Shaping a minibinder for a putative monooxygenase

The binder in this story covers two neighboring helices on a putative monooxygenase from Thermomonosporaceae. One helix presents charged side chains interspersed with alanines. The other is mostly nonpolar, with alanines and a serine between two prolines. All structures and outcomes here are computed rather than measured, so real binding may differ.

The target sequence: MVRTVLKMRVREGCEGAFEDAWAEAAPKIRAHAGLLGQSLLREKDQPRTYMIMADWETVAHLEAFENSPVRQALSASLTPLREAAQKTILDDVGAREPAAPHGRNAQS

The starting binder, 86 residues long: QSSESSFDSFFGDDAFENAVRRALQAFEQSGNPEAGFRDFRSYIRSFRREAAGSGDPRSQAFLESLEAIERHFRRRLRRRNGLSPQ

Modelled complex:
């Protein structure tokens, strides 16, 4: 599993337009092979600071998405609404399958 | 009918970014938001025409995002011009 985090500052007055553009694209991103989850987040204390988080099964799935028409179109539509974005790609180095009663319920 | 050529030509120009910037400036700084919104709509209409003739999936996805942005600005314009939901 790899995680992408795209952090950006949305231009003043563009918050709603940014959210609407992302919401329009989100179903198409959700249909992309290998996507495990996605979220658009806004910092509570910095209301123009947004993050797009996505979890991918493999690096190959992420790379296919990054080269996809949907990704290019979304990036094009969001760029004028935001300032520079910073992208971080993360490995899950602590990967363990989460279980609902992960030891605490079963043993404690 | 070249799908990549149409999208790349339209997007690679600063015209869309300038249209969005003008719309934002009109809503934030000037009393002429109608002109800024008209400029933005003009670019969407041009791109819609190309997207209709194109099989490029980038064009269709981009158009949908532009239409969401247009709806947002249209709602803001109506609120600014006089309490349309009263």
């Amino acid at each position: 599993m790899v995680r992408t985090v795209l952090k950006m500052r949305v231009r003043e007055g563009c918050e709603g337009a940014f959210e609407d553009a992302w919401a329009e694209a989100a179903p198409k991103i959700r249909a992309h092979a290998g996507l495990l989850g996605q979220s658009l987040l806004r910092e509570k204390d910095q209301p123009r600071t947004y993050m797009i988080m996505a979890d991918w099964e493999t690096v190959a799935h992420l790379e296919a998405f990054e080269n996809s028409p949907v990704r290019q179109a979304l990036s094009a539509s969001l760029t004028p609404l935001r300032e520079a974005a910073q992208k971080t790609i993360l490995d899950d180095v602590g990967a363990r399958e989460p279980a609902a009663p992960h030891g605490r319920n079963a043993q404690s | 009918q070249s799908s990549e050529s149409s999208f790349d030509s339209f997007f690679g120009d600063d015209a869309f970014e300038n249209a969005v910037r003008r719309a934002l400036q009109a809503f934030e700084q000037s009393g002429n938001p109608e002109a800024g919104f008209r400029d933005f709509r003009s670019y969407i209409r041009s791109f819609r025409r190309e997207a209709a003739g194109s099989g490029d999936p980038r064009s269709q996805a981009f158009l949908e995002s532009l239409e969401a942005i247009e709806r947002h600005f249209r709602r803001r314009l109506r609120r600014r011009n006089g309490l349309s939901p009263q």

The binder's fourth helix supplies most of the starting interface. Its Pro57, Arg58 and Phe62 cover the target from Pro69 to Ser77, while its Glu64, Arg71 and Arg75 form salt bridges with target Lys28, Glu24 and Asp20, respectively. The binder's second helix gathers around target Pro80.

Each round changes the parent, the best design so far, and is compared with it. From here on, residues belong to the binder unless labeled as the target's.

Round 1 puts serine in place of Glu28, histidine in place of Phe62 and leucine in place of Ile69, and predicted binding is much weaker. In the parent, Phe62 lies across target Ala73, Ala76 and Ser77, and Ile69 meets target Ala21 and Leu81. The variant has no reliable placement. A polar histidine may suit the alanine patch poorly, though the three changes cannot be separated.

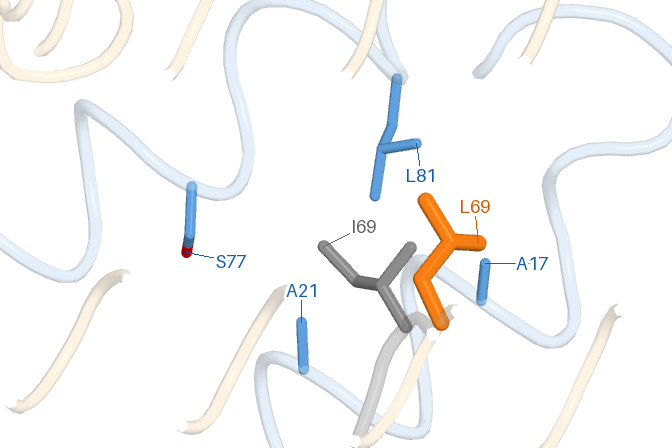
Leucine (orange) in place of Ile69 (gray), overlaid on the parent's pose, with target Ala17, Ala21, Ser77 and Leu81 (blue). In every panel, a dashed line is a polar contact in that particular model; only those that persist from model to model count as bonds in the text.

Round 2 puts glutamine in place of Ser46, tyrosine in place of Ala61 and alanine in place of Ser65, and predicted affinity increases. Ala61 hardly reaches the target from the fourth helix, whereas tyrosine rests against target Lys28, Pro69 and Val70. A ring spanning both target helices is the likeliest explanation, since position 46 makes no lasting contact and position 65 only grazes the surface. All three changes carry forward.

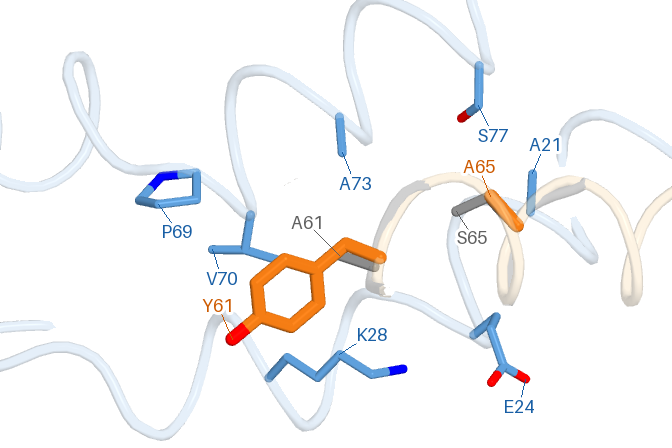
Tyrosine in place of Ala61 and alanine in place of Ser65, with target Glu24, Lys28, Pro69, Val70 and Ser77.

Round 3, with phenylalanine in place of Glu17, tyrosine in place of Val20 and methionine in place of Ile69, is strongly disfavored by the calculation. Glu17 and Val20 both sit against target Pro80 in the parent. Two added rings could crowd that spot, but there is no dependable structure to confirm it.

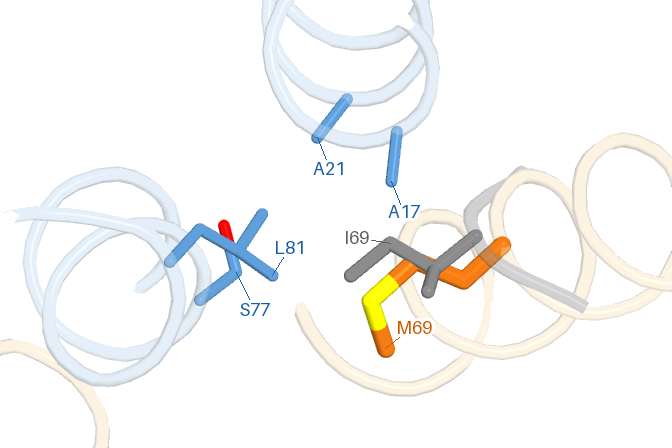
Methionine in place of Ile69, overlaid on the parent's pose, near target Ala21 and Leu81.

Round 4 tries arginine in place of Pro57, valine in place of Ala68 and glutamine in place of Asn81. Predicted affinity decreases sharply. Pro57 nestles against target Pro69, which arginine only brushes, and Phe16 loses target Ser77. Valine keeps alanine's contact with target Glu24, although its branched shape is generally less comfortable in a helix. Position 81 stays out of the interface.

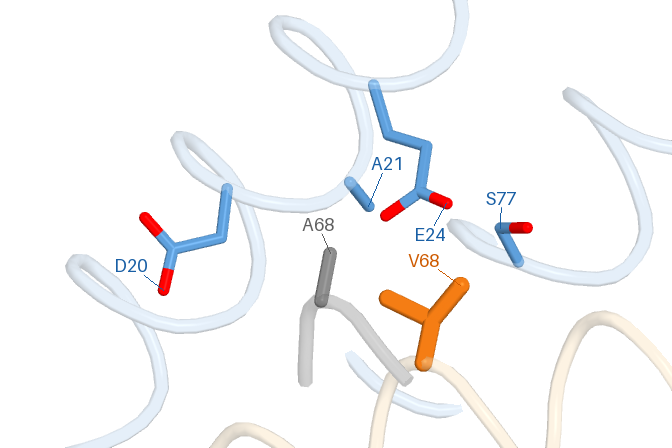
Valine in place of Ala68, with target Asp20, Ala21, Glu24 and Ser77.

Round 5 combines leucine in place of Phe37, valine in place of Ala68 and glutamate in place of Arg74. The predicted effect is strongly negative, with no credible docking. Of the three original residues, only Ala68 steadily touches the target. Valine there is again a suspect, but the other changes could disturb the binder's own fold.

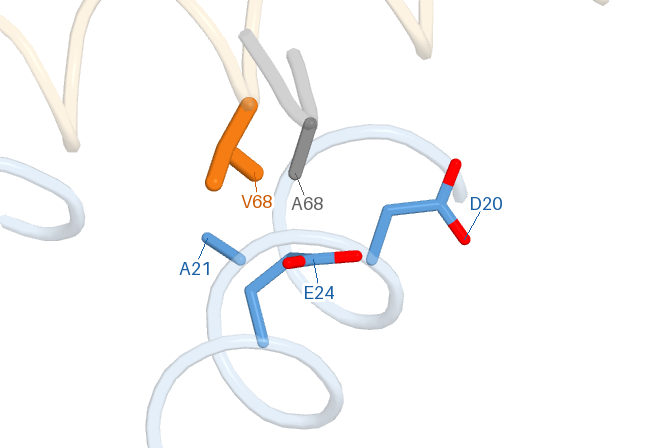
Valine in place of Ala68, beside target Asp20, Ala21 and Glu24.

Round 6 has tyrosine in place of Phe7, alanine in place of Val20 and lysine in place of Arg76, and is predicted to bind more weakly. Lysine preserves the hydrogen bond to the backbone of target Gly13. Alanine, however, scarcely reaches target Pro80, which Phe16 and Glu17 also lose as the binder shifts. Leu24 picks up that proline and Glu28 pairs with target Arg11, apparently without making up the difference.

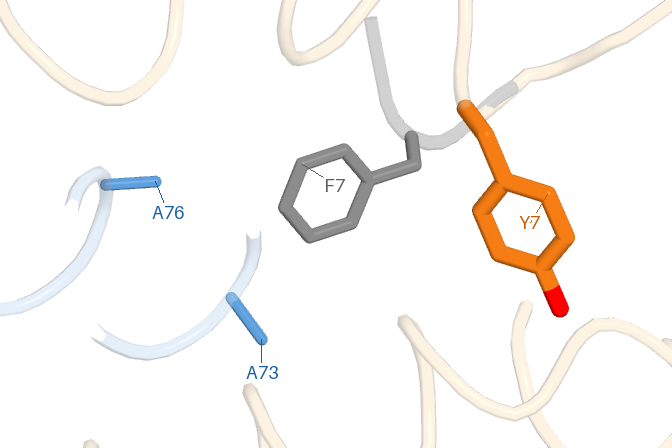
Tyrosine in place of Phe7, with target Ala73 and Ala76.

Round 7 brings leucine in place of Phe11, tyrosine in place of Phe62 and isoleucine in place of Glu64. Predicted binding is far weaker. Position 11 lets go of target Ala76, the salt bridge to target Lys28 disappears, and the ring at 62 moves from target Ala76 and Ser77 to Pro80. The original residues may together hold the binder in register.

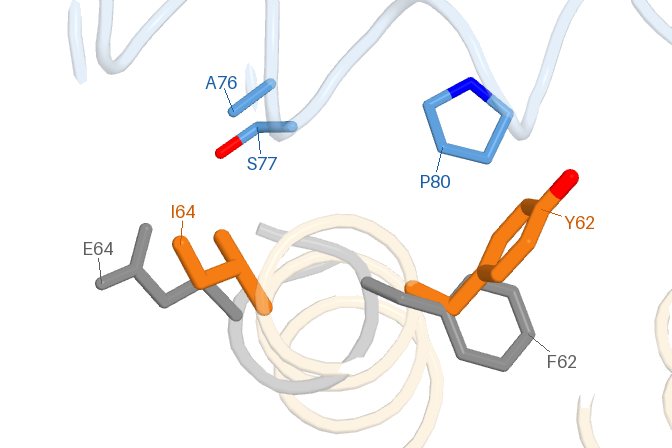
Tyrosine in place of Phe62 and isoleucine in place of Glu64, with the parent overlaid on the variant's pose, near target Ala76, Ser77 and Pro80.

In round 8, aspartate in place of Glu17, alanine in place of Pro57 and lysine in place of Arg76 greatly decrease predicted affinity. No trustworthy complex emerges. Glu17 and Pro57 rest on target Pro80 and Pro69, respectively, so trimming both may loosen the grip on the two prolines at once.

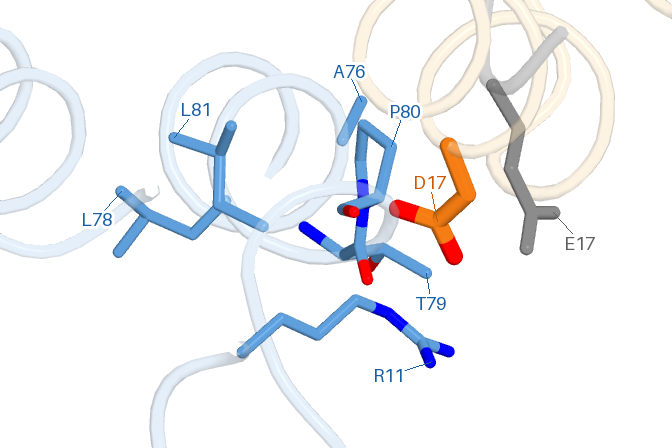
Aspartate in place of Glu17, overlaid on the parent's pose, near target Arg11, Thr79 and Pro80.

Round 9 uses alanine in place of Phe7, arginine in place of Glu17 and leucine in place of Ala68, and the calculation strongly disfavors it. The binder sits differently: position 17 leaves target Pro80, position 7 loses its faint contacts, and position 68 trades target Glu24 for Ser77 and Leu81. As with valine, extra bulk at 68 may fit the original arrangement poorly.

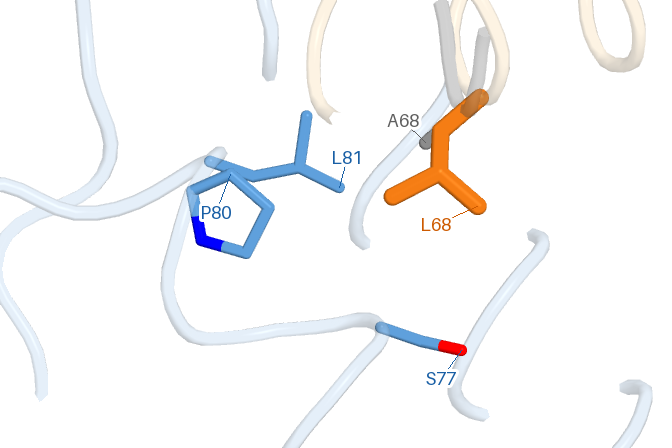
Leucine in place of Ala68, with the parent overlaid on the variant's pose, near target Ser77, Pro80 and Leu81.

Round 10 puts isoleucine in place of Phe11, tyrosine in place of Arg58 and isoleucine in place of Glu64. The design is predicted to bind much more weakly. Tyrosine still lies against target Pro69 and Gln72 but lacks arginine's hydrogen bond to the latter. Similarly, Ile64 touches target Lys28 but cannot pair with its charge. Position 11 loosens on target Ala76, and Pro57 loses target Pro69. Nonpolar contact seems a poor substitute for the two polar links.

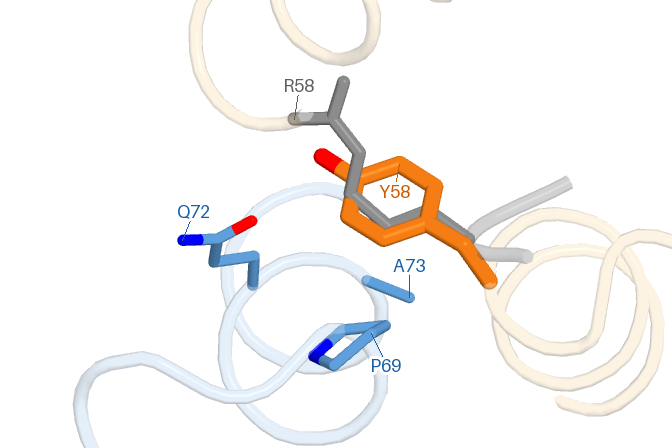
Tyrosine in place of Arg58, with target Pro69, Gln72 and Ala73.

With valine in place of Tyr61, aspartate in place of Ala68 and tyrosine in place of Arg71, round 11 has a negative predicted effect. The binder adopts another orientation, in which valine meets target Pro69 and Ala73 but misses Lys28 and Val70. Target Glu24 loses its salt bridge to Arg71 and gains an acidic neighbor in Asp68, probably exchanging attraction for repulsion.

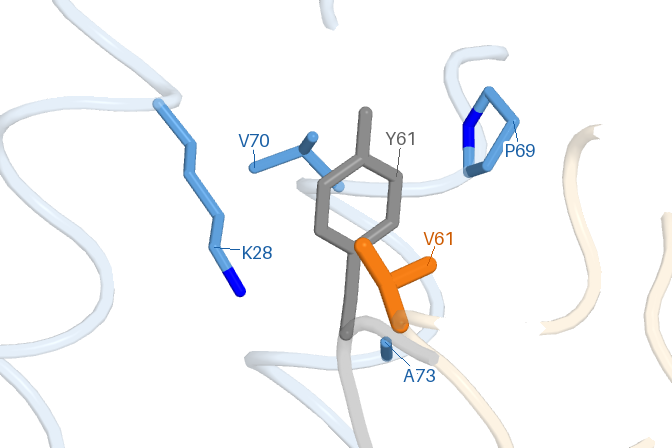
Valine in place of Tyr61, with target Lys28, Pro69, Val70 and Ala73.

Round 12 tries aspartate in place of Glu17, leucine in place of Phe62 and asparagine in place of Arg76. Predicted affinity decreases steeply, and the binder cannot be placed with any certainty. Smaller side chains might fall short of the parent's contacts with target Pro80, Ala76, Ser77 and Gly13. Histidine, tyrosine and leucine at 62 have now all fared poorly, though always alongside other changes.

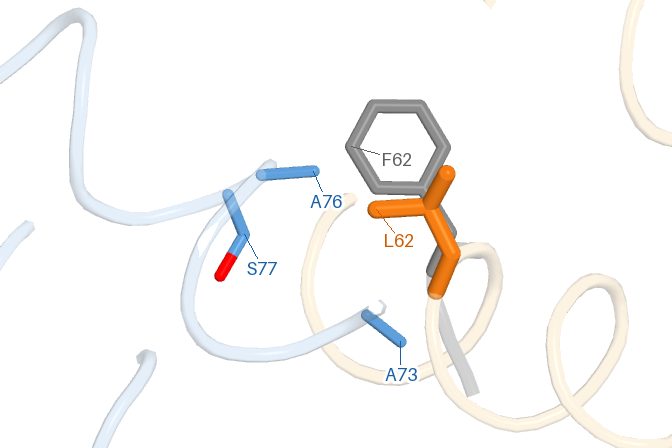
Leucine in place of Phe62, with target Ala73, Ala76 and Ser77.

Round 13 introduces glutamate in place of both Phe11 and Leu24, and arginine in place of Glu28. Predicted binding is much weaker, with no convincing bound structure. In the parent, Phe11 covers target Ala76, Leu24 covers target Gly13 and Cys14, and Glu28 is peripheral. Putting charges into two nonpolar contacts is plausibly costly, because they must shed water to fit.

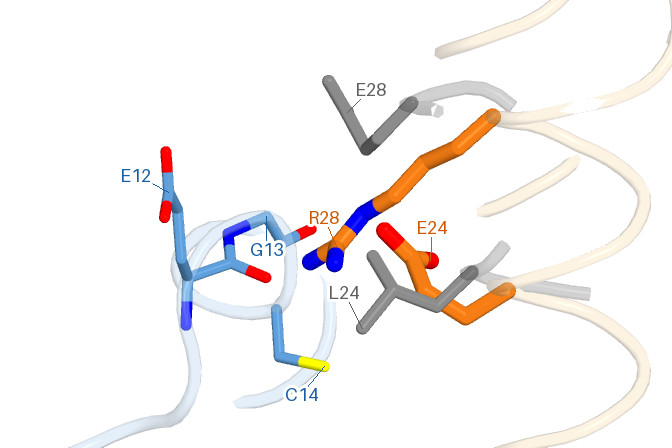
Glutamate in place of Leu24 and arginine in place of Glu28, overlaid on the parent's pose, near target Glu12, Gly13 and Cys14.

Round 14, with tryptophan in place of Phe7, glutamine in place of Glu17 and lysine in place of Arg75, is heavily disfavored by the calculation. Phe7 only skims the target, and in principle glutamine could still lean on target Pro80 while lysine pairs with target Asp20. The variant's placement is unresolved, and the contacts do not explain the loss.

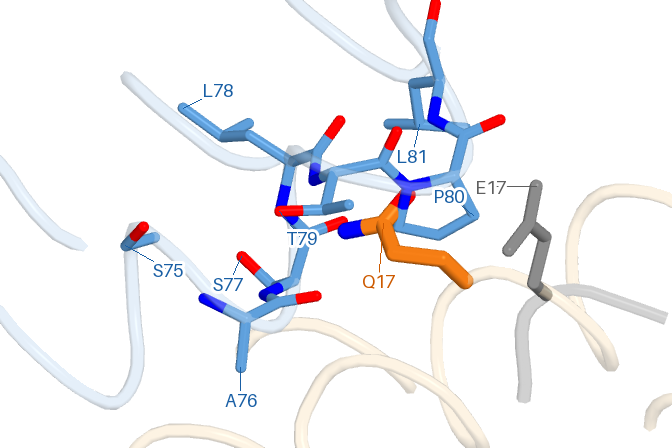
Glutamine in place of Glu17, overlaid on the parent's pose, with target Ser75 through Leu81.

Round 15 puts tyrosine in place of Phe16, isoleucine in place of Ala65 and leucine in place of Ile69. The design is predicted to bind more tightly. Tyrosine keeps the ring's contacts with target Ser77 and Pro80 and adds a hydrogen bond to that serine's backbone. Where Ala65 hardly touches anything, isoleucine reaches target Ala21, Leu74 and Ser77, seemingly filling space between the helices. Position 69 moves from target Ala21 and Leu81 to Ala17, and Glu64 now leans on target Lys28 instead of Glu24. This becomes the parent.

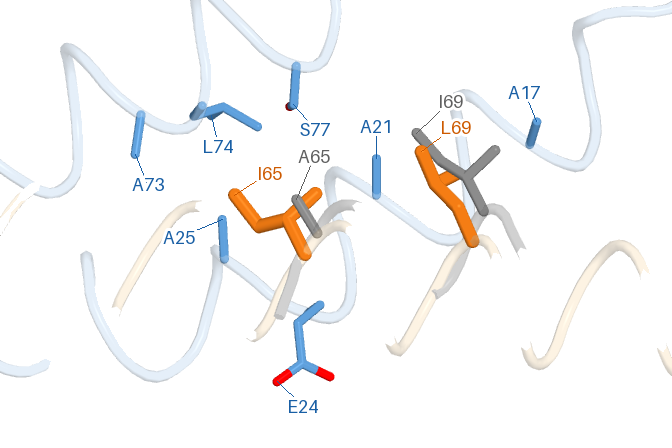
Isoleucine in place of Ala65 and leucine in place of Ile69, with target Ala17, Ala21, Leu74 and Ser77.

Round 16 puts phenylalanine in place of Tyr16, alanine in place of Ile65 and alanine in place of Gly82. The predicted effect is strongly negative, and no reliable complex forms. The hydroxyl at 16 and the bulk at 65 are gone, while Leu69 remains. Together with round 1, this suggests that Leu69 needs Ile65 or Tyr16 for support. The change at 82, in a loop outside the interface, could also contribute.

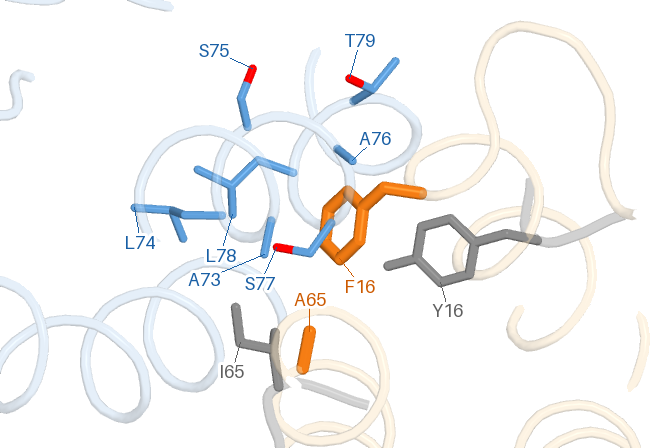
Alanine in place of Ile65 and phenylalanine in place of Tyr16, overlaid on the parent's pose, with target Ala73 through Thr79.

Round 17 tries arginine in place of both Phe7 and Asp14, and leucine in place of Arg21. Predicted binding is essentially unchanged. Position 7 gives up a glancing contact with target Ala76, position 14 remains unengaged, and Leu21 just brushes target Arg11 and Pro80. These positions appear peripheral, and the parent is kept.

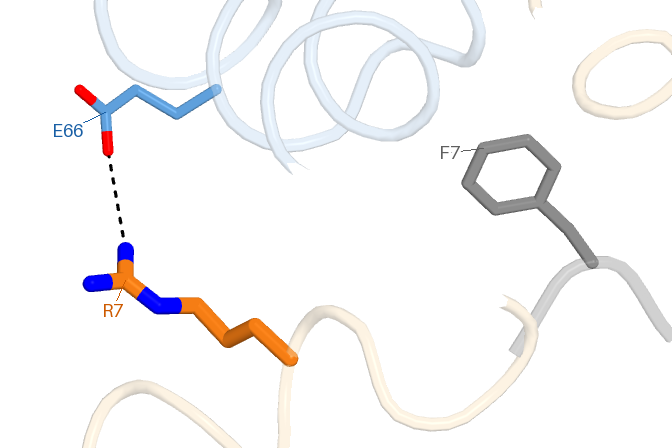
Arginine in place of Phe7, with the parent overlaid on the variant's pose, and target Glu66.

The best design overall comes from round 15 and is predicted to bind far more tightly than the start, in a confidently modeled complex. It carries Tyr16, Gln46, Tyr61, Ile65 and Leu69.

Its sequence: QSSESSFDSFFGDDAYENAVRRALQAFEQSGNPEAGFRDFRSYIRQFRREAAGSGDPRSQYFLEILEALERHFRRRLRRRNGLSPQ

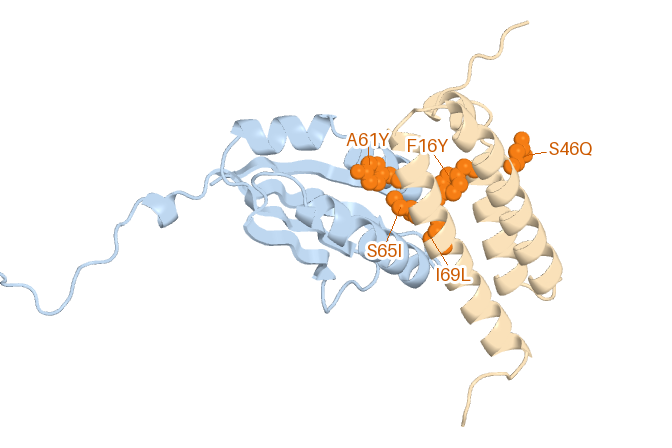
The final complex, with the target pale blue, the binder pale orange and side chains that differ from the start as orange spheres.

Against this target, the predictions favor a binder helix that reaches both target helices with large, mostly nonpolar side chains. Tyr61 spans target Lys28, Pro69 and Val70, Phe62 covers target Ala76 and Ser77, and Ile65 sits between target Ala21 and Leu74, accompanied by Leu69 on target Ala17. They also favor enclosing target Pro80 with Tyr16, Glu17 and Val20, with the tyrosine adding a backbone hydrogen bond, and keeping Phe11, Leu24 and Pro57 nonpolar.

Around that packing, the favored polar partners are Arg58 for target Gln72, Glu64 for target Lys28, Arg71 for target Glu24, and His72 and Arg75 for target Asp20. Because changes always come in threes, each individual preference is an inference. Taken together, the predictions argue against enlarging or charging Ala68, replacing Phe62, resizing the side chains at 17 and 20, putting charges into nonpolar contacts, and trading salt bridges for nonpolar bulk.